Designing a nanobody against the toxin RelE

Our target is the addiction module toxin RelE, from an unclassified member of the Microgenomates group.

The target sequence: MASYLVRIPRSVEKHLNKIPLPVQNRLLTALDKLNQDPSLGFKLKGKLAKYHKYRVGDYRILYAFDTKTKTIEILAIEHRQGVYK

The starting nanobody, numbered sequentially along its chain: QVQLQESGGGLEQAGDSLRLSCAASGLTDSGGTVGWFRQAPGKEREFVAYILWNSRYTYYTNSVKGRFTISRDNAKNTVYLQMNSLKPEDTAVYYCARTDESTLTPAVEAFDYWGQGTQVTVSS

In silico complex, binder last:
């Protein structure tokens, strides 16, 4: 089955580059898994139901995907403690 | 304009090694994903390997994993493909490709810029 088309927006990549390299690699490996199966994340509830999150240690990947276009949009990579809600 | 120039192709015997280079010019910023693809006669262009420029994260197609290594030289704005333990099945034109935004998708349609290709021939 063909992989989803995924791009890492410049703003997200800048934040990722500030993260220690071992954690960067774990996050990129997780993105590769989502590229193959974006349903692996947890769908959010209510008005945010278009979005999913996927946990990698103390970080979360926030994303959306479209099965018709076979695309993934990476919205944010967030540290659990460093993000206000 | 972004231009990609491959070099290093040639005729090798099975078991030999060869290093391909891909030099980029015309970049407005650094970043993106740089990949190698190959096309054997009568076949479709297939993914070989990529590297994310900034993080140096790499990914390989199964048939080359453990034999090929992709790397980059920031000072020369160049990406290399070190090909060890060459097999006749590795015979193909090898293409360098690059994206504006980084991608993890190992497919032709994800890449924006392409080189002209360099021939690698491996005899048994």
């Amino acid at each position: 089955m063909a992989s989803y088309l995924v791009r890492i927006p410049r703003s997200v990549e800048k934040h990722l580059n500030k993260i220690p390299l071992p954690v960067q690699n774990r996050l990129l490996t997780a993105l590769d898994k989502l590229n193959q199966d974006p349903s692996l994340g947890f769908k959010l509830k209510g008005k945010l139901a278009k979005y999913h999150k996927y946990r990698v240690g103390d970080y979360r990947i926030l994303y959306a995907f479209d099965t018709k276009t076979k695309t993934i949009e990476i919205l944010a990579i967030e540290h659990r403690q460093g993000v206000y809600k | 304009q972004v231009q990609l120039q491959e070099s290093g192709g040639g005729l090798e015997q099975a078991g030999d090694s060869l290093r391909l280079s891909c030099a980029a010019s015309g970049l407005t910023d650094s970043g993106g994903t740089v990949g190698w693809f190959r096309q054997a006669p009568g076949k479709e262009r297939e993914f070989v390997a990529y590297i994310l420029w900034n993080s140096r994260y790499t990914y390989y197609t199964n048939s080359v994993k453990g034999r090929f290594t992709i790397s980059r030289d920031n000072a020369k704005n160049t990406v290399y493909l070190q090909m060890n333990s060459l097999k006749p099945e590795d015979t193909a034109v090898y293409y360098c490709a690059r994206t504006d935004e980084s991608t993890l998708t190992p497919a032709v349609e994800a890449f924006d810029y392409w080189g002209q290709g360099t021939q690698v021939t491996v005899s048994s």

Every structure and binding effect we discuss is predicted by computation, not measured in a laboratory.

We begin with Y59Q+S102R, and the predicted verdict is greatly reduced binding. In the starting binder, Y59 in CDR2 only grazes target D32 and Q36. S102 in CDR3 does more: it pairs backbone to backbone with target I8, rests against that residue and hydrogen bonds to E13. The mutant has no reliable bound structure, and we cannot separate the two substitutions.

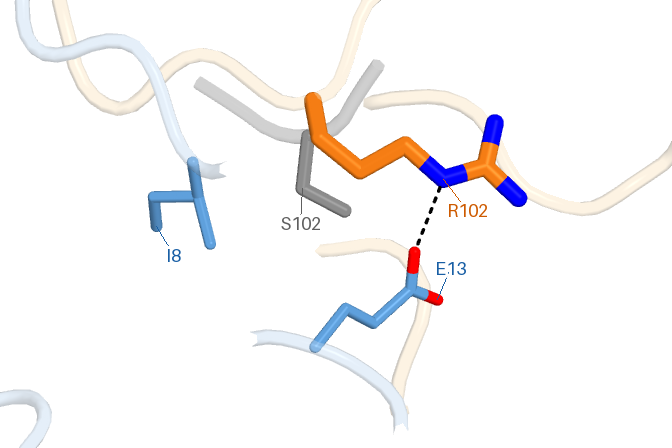
S102R beside target I8 and E13, with the old side chain gray, the new one orange and the target's residues blue. In every panel, a dashed line is a polar contact in that particular model; the text goes by what most predictions agree on, which may be fewer bonds.

Following Y50E+L104I, the modelled complex shows badly impaired binding, with no dependable arrangement. Binder Y50 in CDR2 lies at the edge of target D32, so glutamate could bring like charges together. In CDR3, L104 packs against target L31, and isoleucine, though equally hydrophobic, branches differently. Either could be responsible.

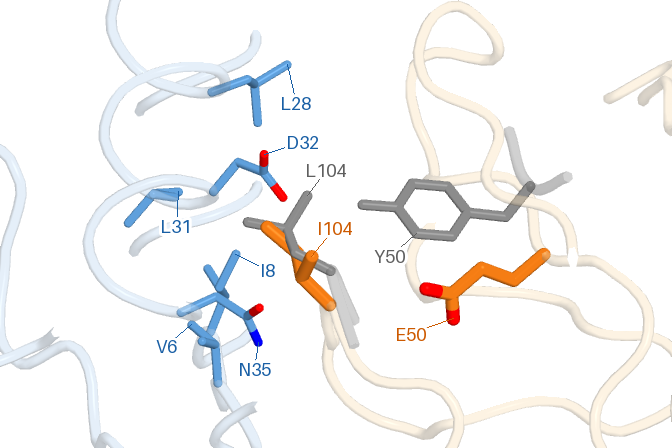
Y50E+L104I with target V6, I8, L28, L31, D32 and N35.

Bearing L104F+T105W, the binder is predicted to bind far less strongly and cannot be placed with confidence. Besides enlarging the side chain against target L31, this pair removes T105, which hydrogen bonds to the backbone of target Y4 and V6 and leans on L5. Tryptophan lacks threonine's hydroxyl, and two aromatic rings may be too bulky here.

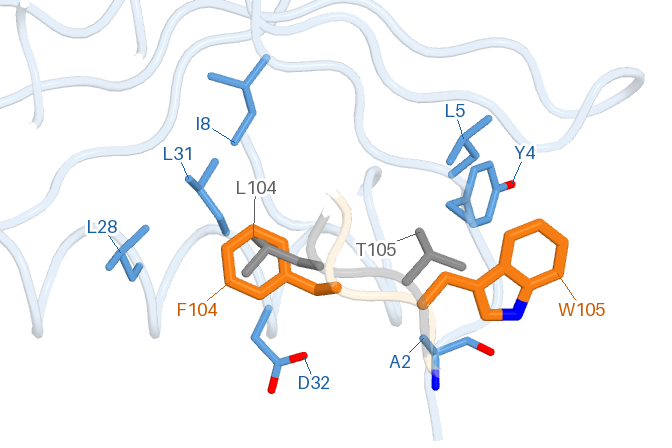
L104F+T105W with target A2, Y4, L5, I8, L28, L31 and D32.

For L52F+S102F, the predicted outcome is a large loss of affinity. Binder L52 in CDR2 normally packs against L28 on a target helix. Phenylalanine keeps the hydrophobic character there but adds bulk, while at 102 it gives up the hydroxyl that can bond to target E13. No convincing complex emerges.

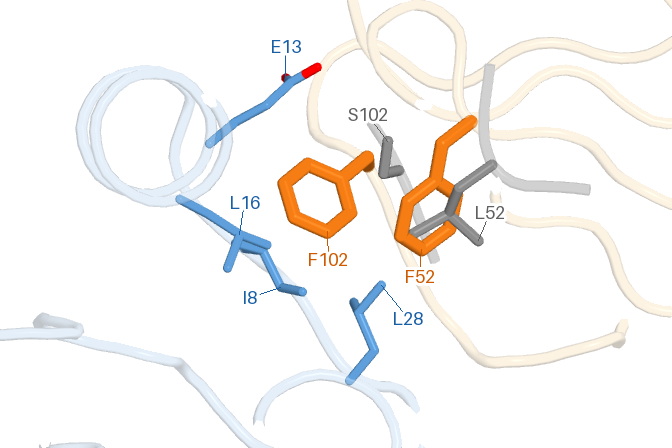
L52F+S102F with target I8, E13, L16 and L28.

Computed affinity following S55G+Y57R turns out about the same. In CDR2, glycine gives up serine's faint contacts with target L21, Q24 and L28. Y57 lies against target L28 and T29; arginine keeps the L28 packing, hydrogen bonds to T29 and the N25 backbone, and forms a salt bridge with D32. Yet the added bonds bring no net gain, so we keep the starting design.

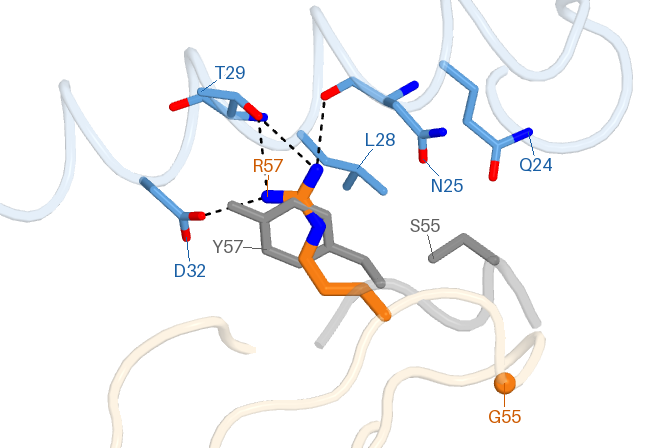
S55G+Y57R with target Q24, N25, L28, T29 and D32.

The predicted verdict on L52E alone is sharply reduced binding, without a trustworthy structure. Putting a carboxylate where leucine meets target L28 probably sacrifices hydrophobic packing and forces a charge to shed water without a partner.

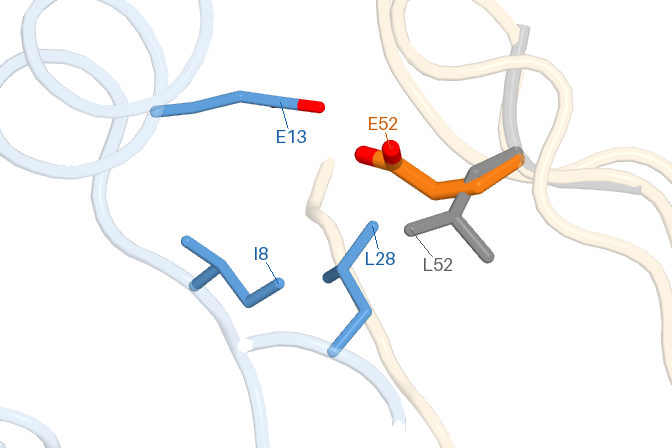
L52E laid onto the earlier design's pose, with target I8, E13 and L28.

Following D29Q+Y50E, predicted binding is severely impaired, and the binder finds no settled position. D29 in CDR1 forms a salt bridge with target R10, which neutral glutamine cannot reproduce. But Y50E has now featured in two heavy losses, so its charge near target D32 is also a suspect.

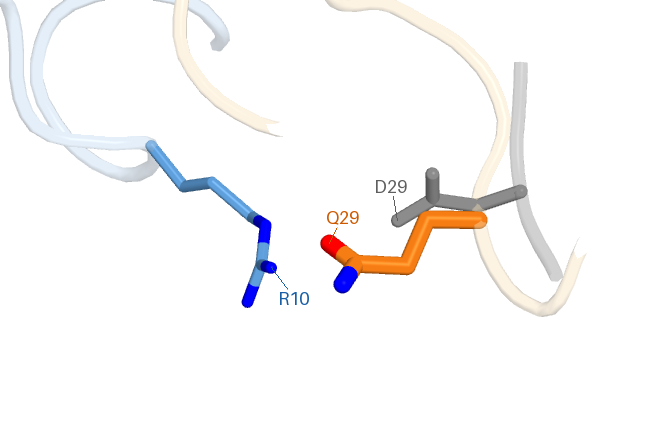
D29Q with target R10.

Bearing only S102K, the binder is expected to bind much less strongly. We might imagine lysine pairing with target E13, but the model offers no credible complex. Because the backbone at 102 lies right against target I8, a long side chain probably has too little room.

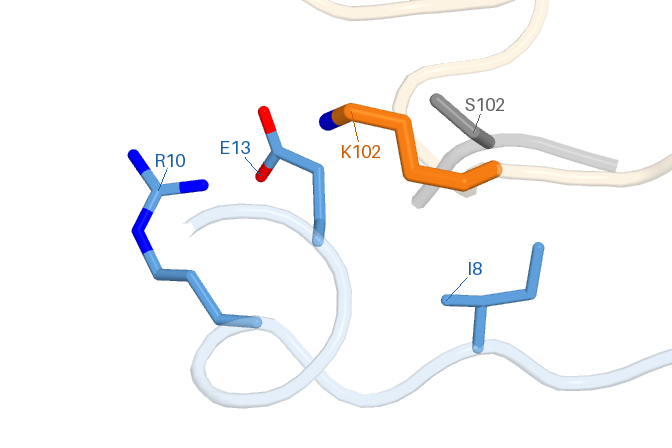
S102K with target I8, R10 and E13.

For Y59N+A107R, the predicted outcome is a gain of affinity. Asparagine at 59 loses the tyrosine's marginal contacts with target D32 and Q36. In CDR3, A107 has no persistent contact, whereas the longer arginine just reaches target S3, Y4 and L5. That reach may help, but such light contacts explain little, and neither substitution is tested alone. This mutant becomes the running best, and we carry both forward.

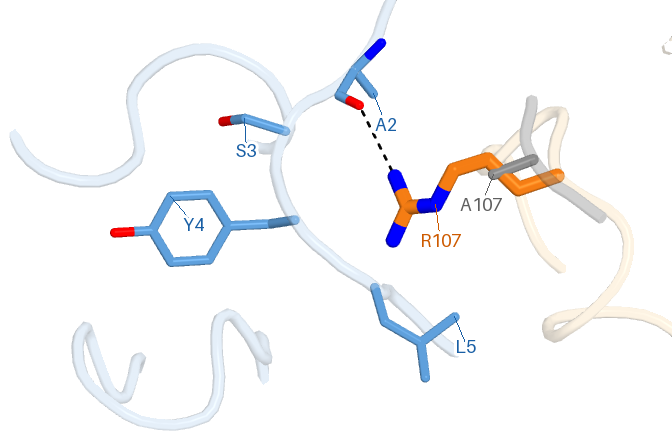
A107R with target A2, S3, Y4 and L5.

Modelled affinity following S102Q+L104R turns out far lower than that of the running best, with no reliable placement. Glutamine can hydrogen bond but is longer than the serine beside target I8 and E13, and arginine brings a charge to the hydrophobic contact with target L31. Both are plausible causes.

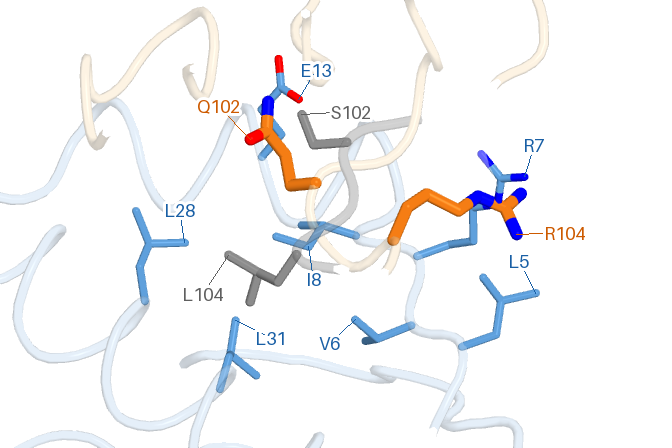
S102Q+L104R laid onto the earlier design's pose, with target L5, V6, R7, I8, E13, L28 and L31.

The predicted verdict on D100R is reduced binding. This CDR3 residue hydrogen bonds to target R10 through its backbone, and that bond survives. Binder T103 and L104 even gain contacts along target L5, V6 and I8. However, binder W53 loses its bond to target N17 and its packing on L28, and binder N54 leaves target L21. Perhaps a positive charge near R10 shifts the fit at CDR2's expense.

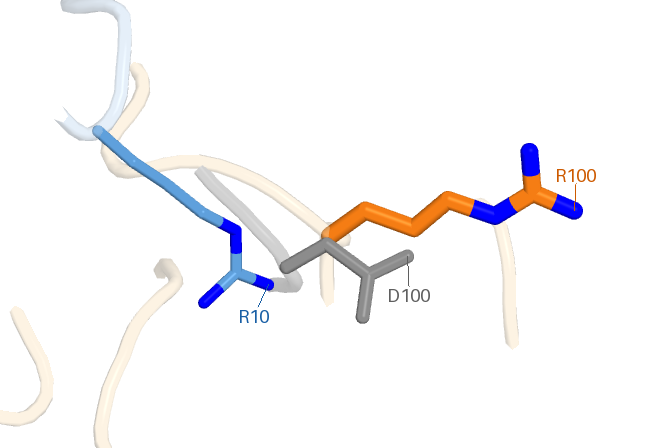
D100R with target R10.

Following D29R, the modelled complex shows impaired binding. The salt bridge to target R10 gives way to two positive side chains lying together, and the binder shifts. It picks up some contacts, including hydrogen bonds to target E13 and D32, but binder L52 comes off target L28, and binder W53 off E13 and L16. Charge repulsion is the likely trigger.

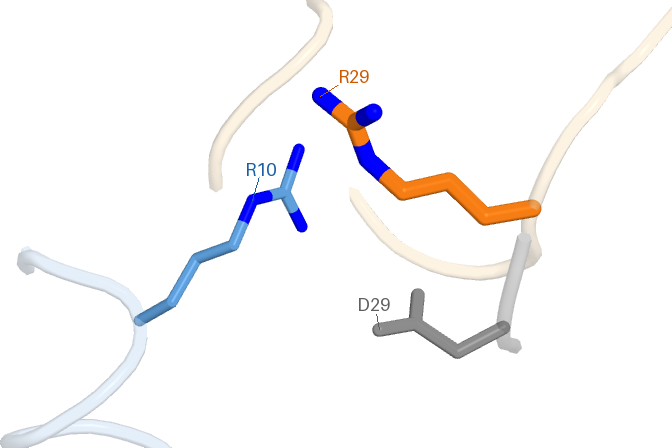
D29R with target R10.

Bearing R56V, the binder is predicted to bind more strongly. The CDR2 arginine packs against target L21, while valine only brushes L21 and N25. Elsewhere, the backbone of binder L104 gains a hydrogen bond to target N35. Removing a long, charged side chain beside a leucine may let the binder seat better, though the local contacts do not establish this. R56V joins Y59N+A107R in the running best.

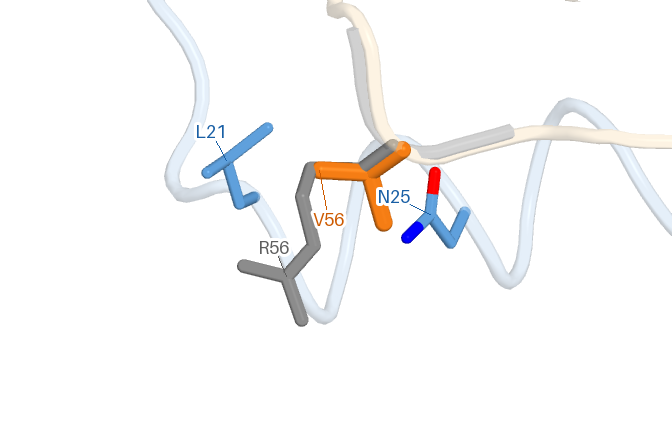
R56V with target L21 and N25.

For L52Y, the predicted outcome is a steep loss of affinity, and no believable complex forms. Tyrosine is larger and more polar than the leucine that meets target L28. Taken with the glutamate and phenylalanine mutants, this suggests a site that wants both leucine's size and its hydrophobicity.

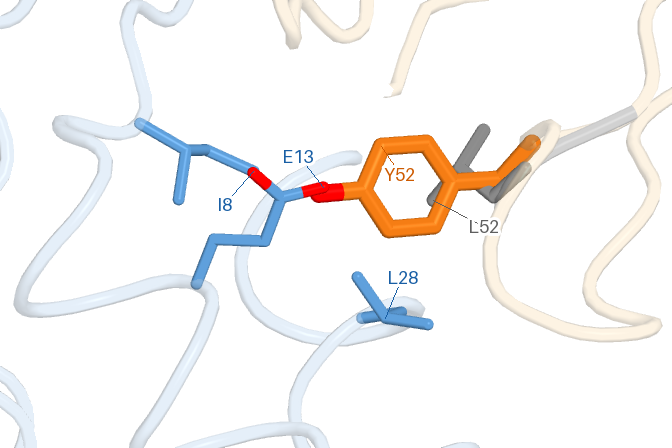
L52Y with target I8, E13 and L28.

Computed affinity following T99H+S102V turns out much lower, and the binder's position is uncertain. T99 in CDR3 only skims target R7, and histidine puts a ring there. Valine at 102 is fairly small but has no hydroxyl to offer target E13. We cannot apportion the loss.

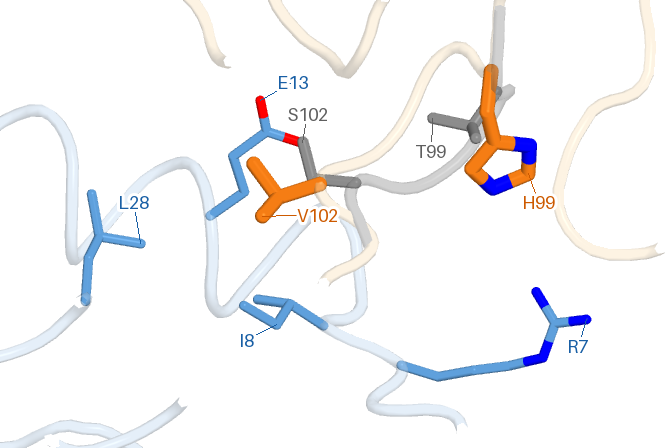
T99H+S102V with target R7, I8, E13 and L28.

The predicted verdict on G31T+S102V is reduced binding. In CDR1, glycine makes only slight contact with target R10 and E13, whereas threonine hydrogen bonds to R10 and packs against E13. V102 keeps the backbone pairing and packing with target I8 but loses the bond to E13. So valine can fit, and that missing bond may be the cost, although G31T could contribute too.

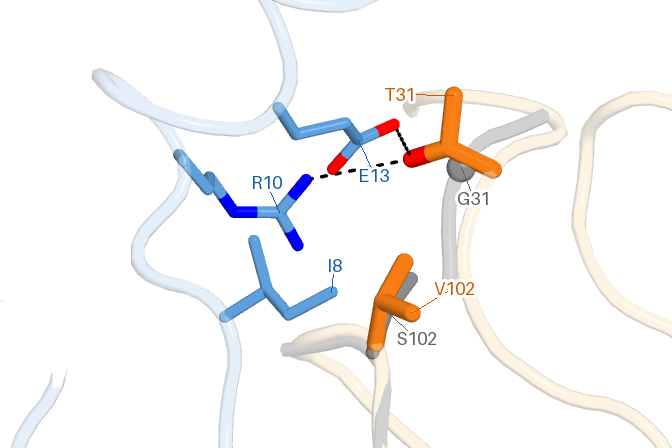
G31T+S102V with target I8, R10 and E13.

Following S102V+A110F, predicted binding is heavily impaired, with no well-defined complex. Again position 102 cannot offer a hydroxyl to target E13. A110 in CDR3 bonds to target R7 through its backbone, which phenylalanine could also do in principle, but the ring may crowd the loop.

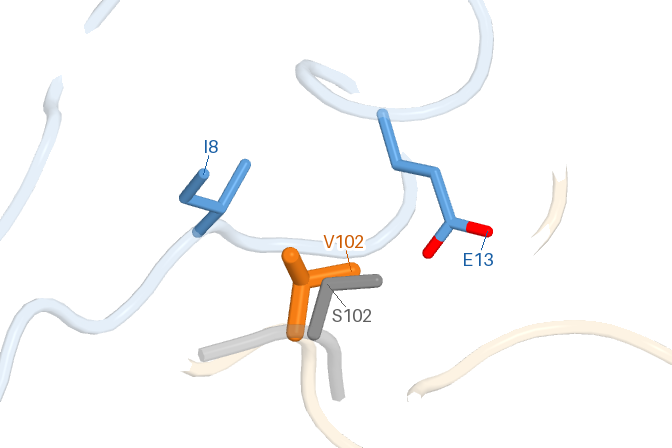
S102V with target I8 and E13.

The overall best design therefore carries R56V+Y59N+A107R. It is predicted to bind far better than the start, with moderate confidence in the modelled interface.

Its sequence: QVQLQESGGGLEQAGDSLRLSCAASGLTDSGGTVGWFRQAPGKEREFVAYILWNSVYTNYTNSVKGRFTISRDNAKNTVYLQMNSLKPEDTAVYYCARTDESTLTPRVEAFDYWGQGTQVTVSS

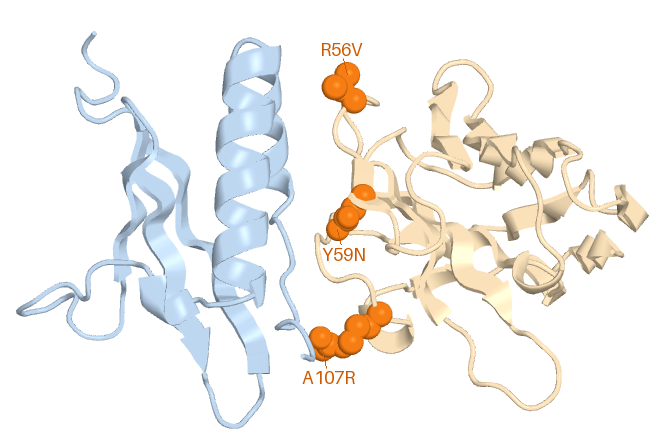
The whole final complex, with the target pale blue, the binder pale orange and the side chains that differ from the start as orange spheres.

So what does this target want? The predictions favor a CDR3 that follows the target's N-terminal stretch, with binder S102, T103 and T105 hydrogen bonding to the backbone of target I8, V6 and Y4. Position 102 seems to need a small side chain with a hydroxyl for target E13, since every mutant replacing that serine fares worse. In the final model, binder R107 extends this strip by bonding to target S3.

On the target's helical face, the predictions favor leucine at binder 52 against target L28. Leucine at 104 against target L31 is also worth keeping, though it is never changed alone. Binder W53 packs among target I8, E13, L16, N17 and L28, with N54 and Y57 covering neighboring helix residues. Toward the margins, the models prefer valine to arginine at 56 and accept asparagine at 59.

Finally, the predictions favor acidic side chains facing the target's arginines: binder D29 pairs with R10, and D112, never varied here, with R7. They argue against arginine at 29 or 100, long or bulky side chains at 102, aromatic or acidic ones at 52 and, less certainly, glutamate at 50. Extra contacts do not reliably raise predicted affinity when existing ones are lost in exchange.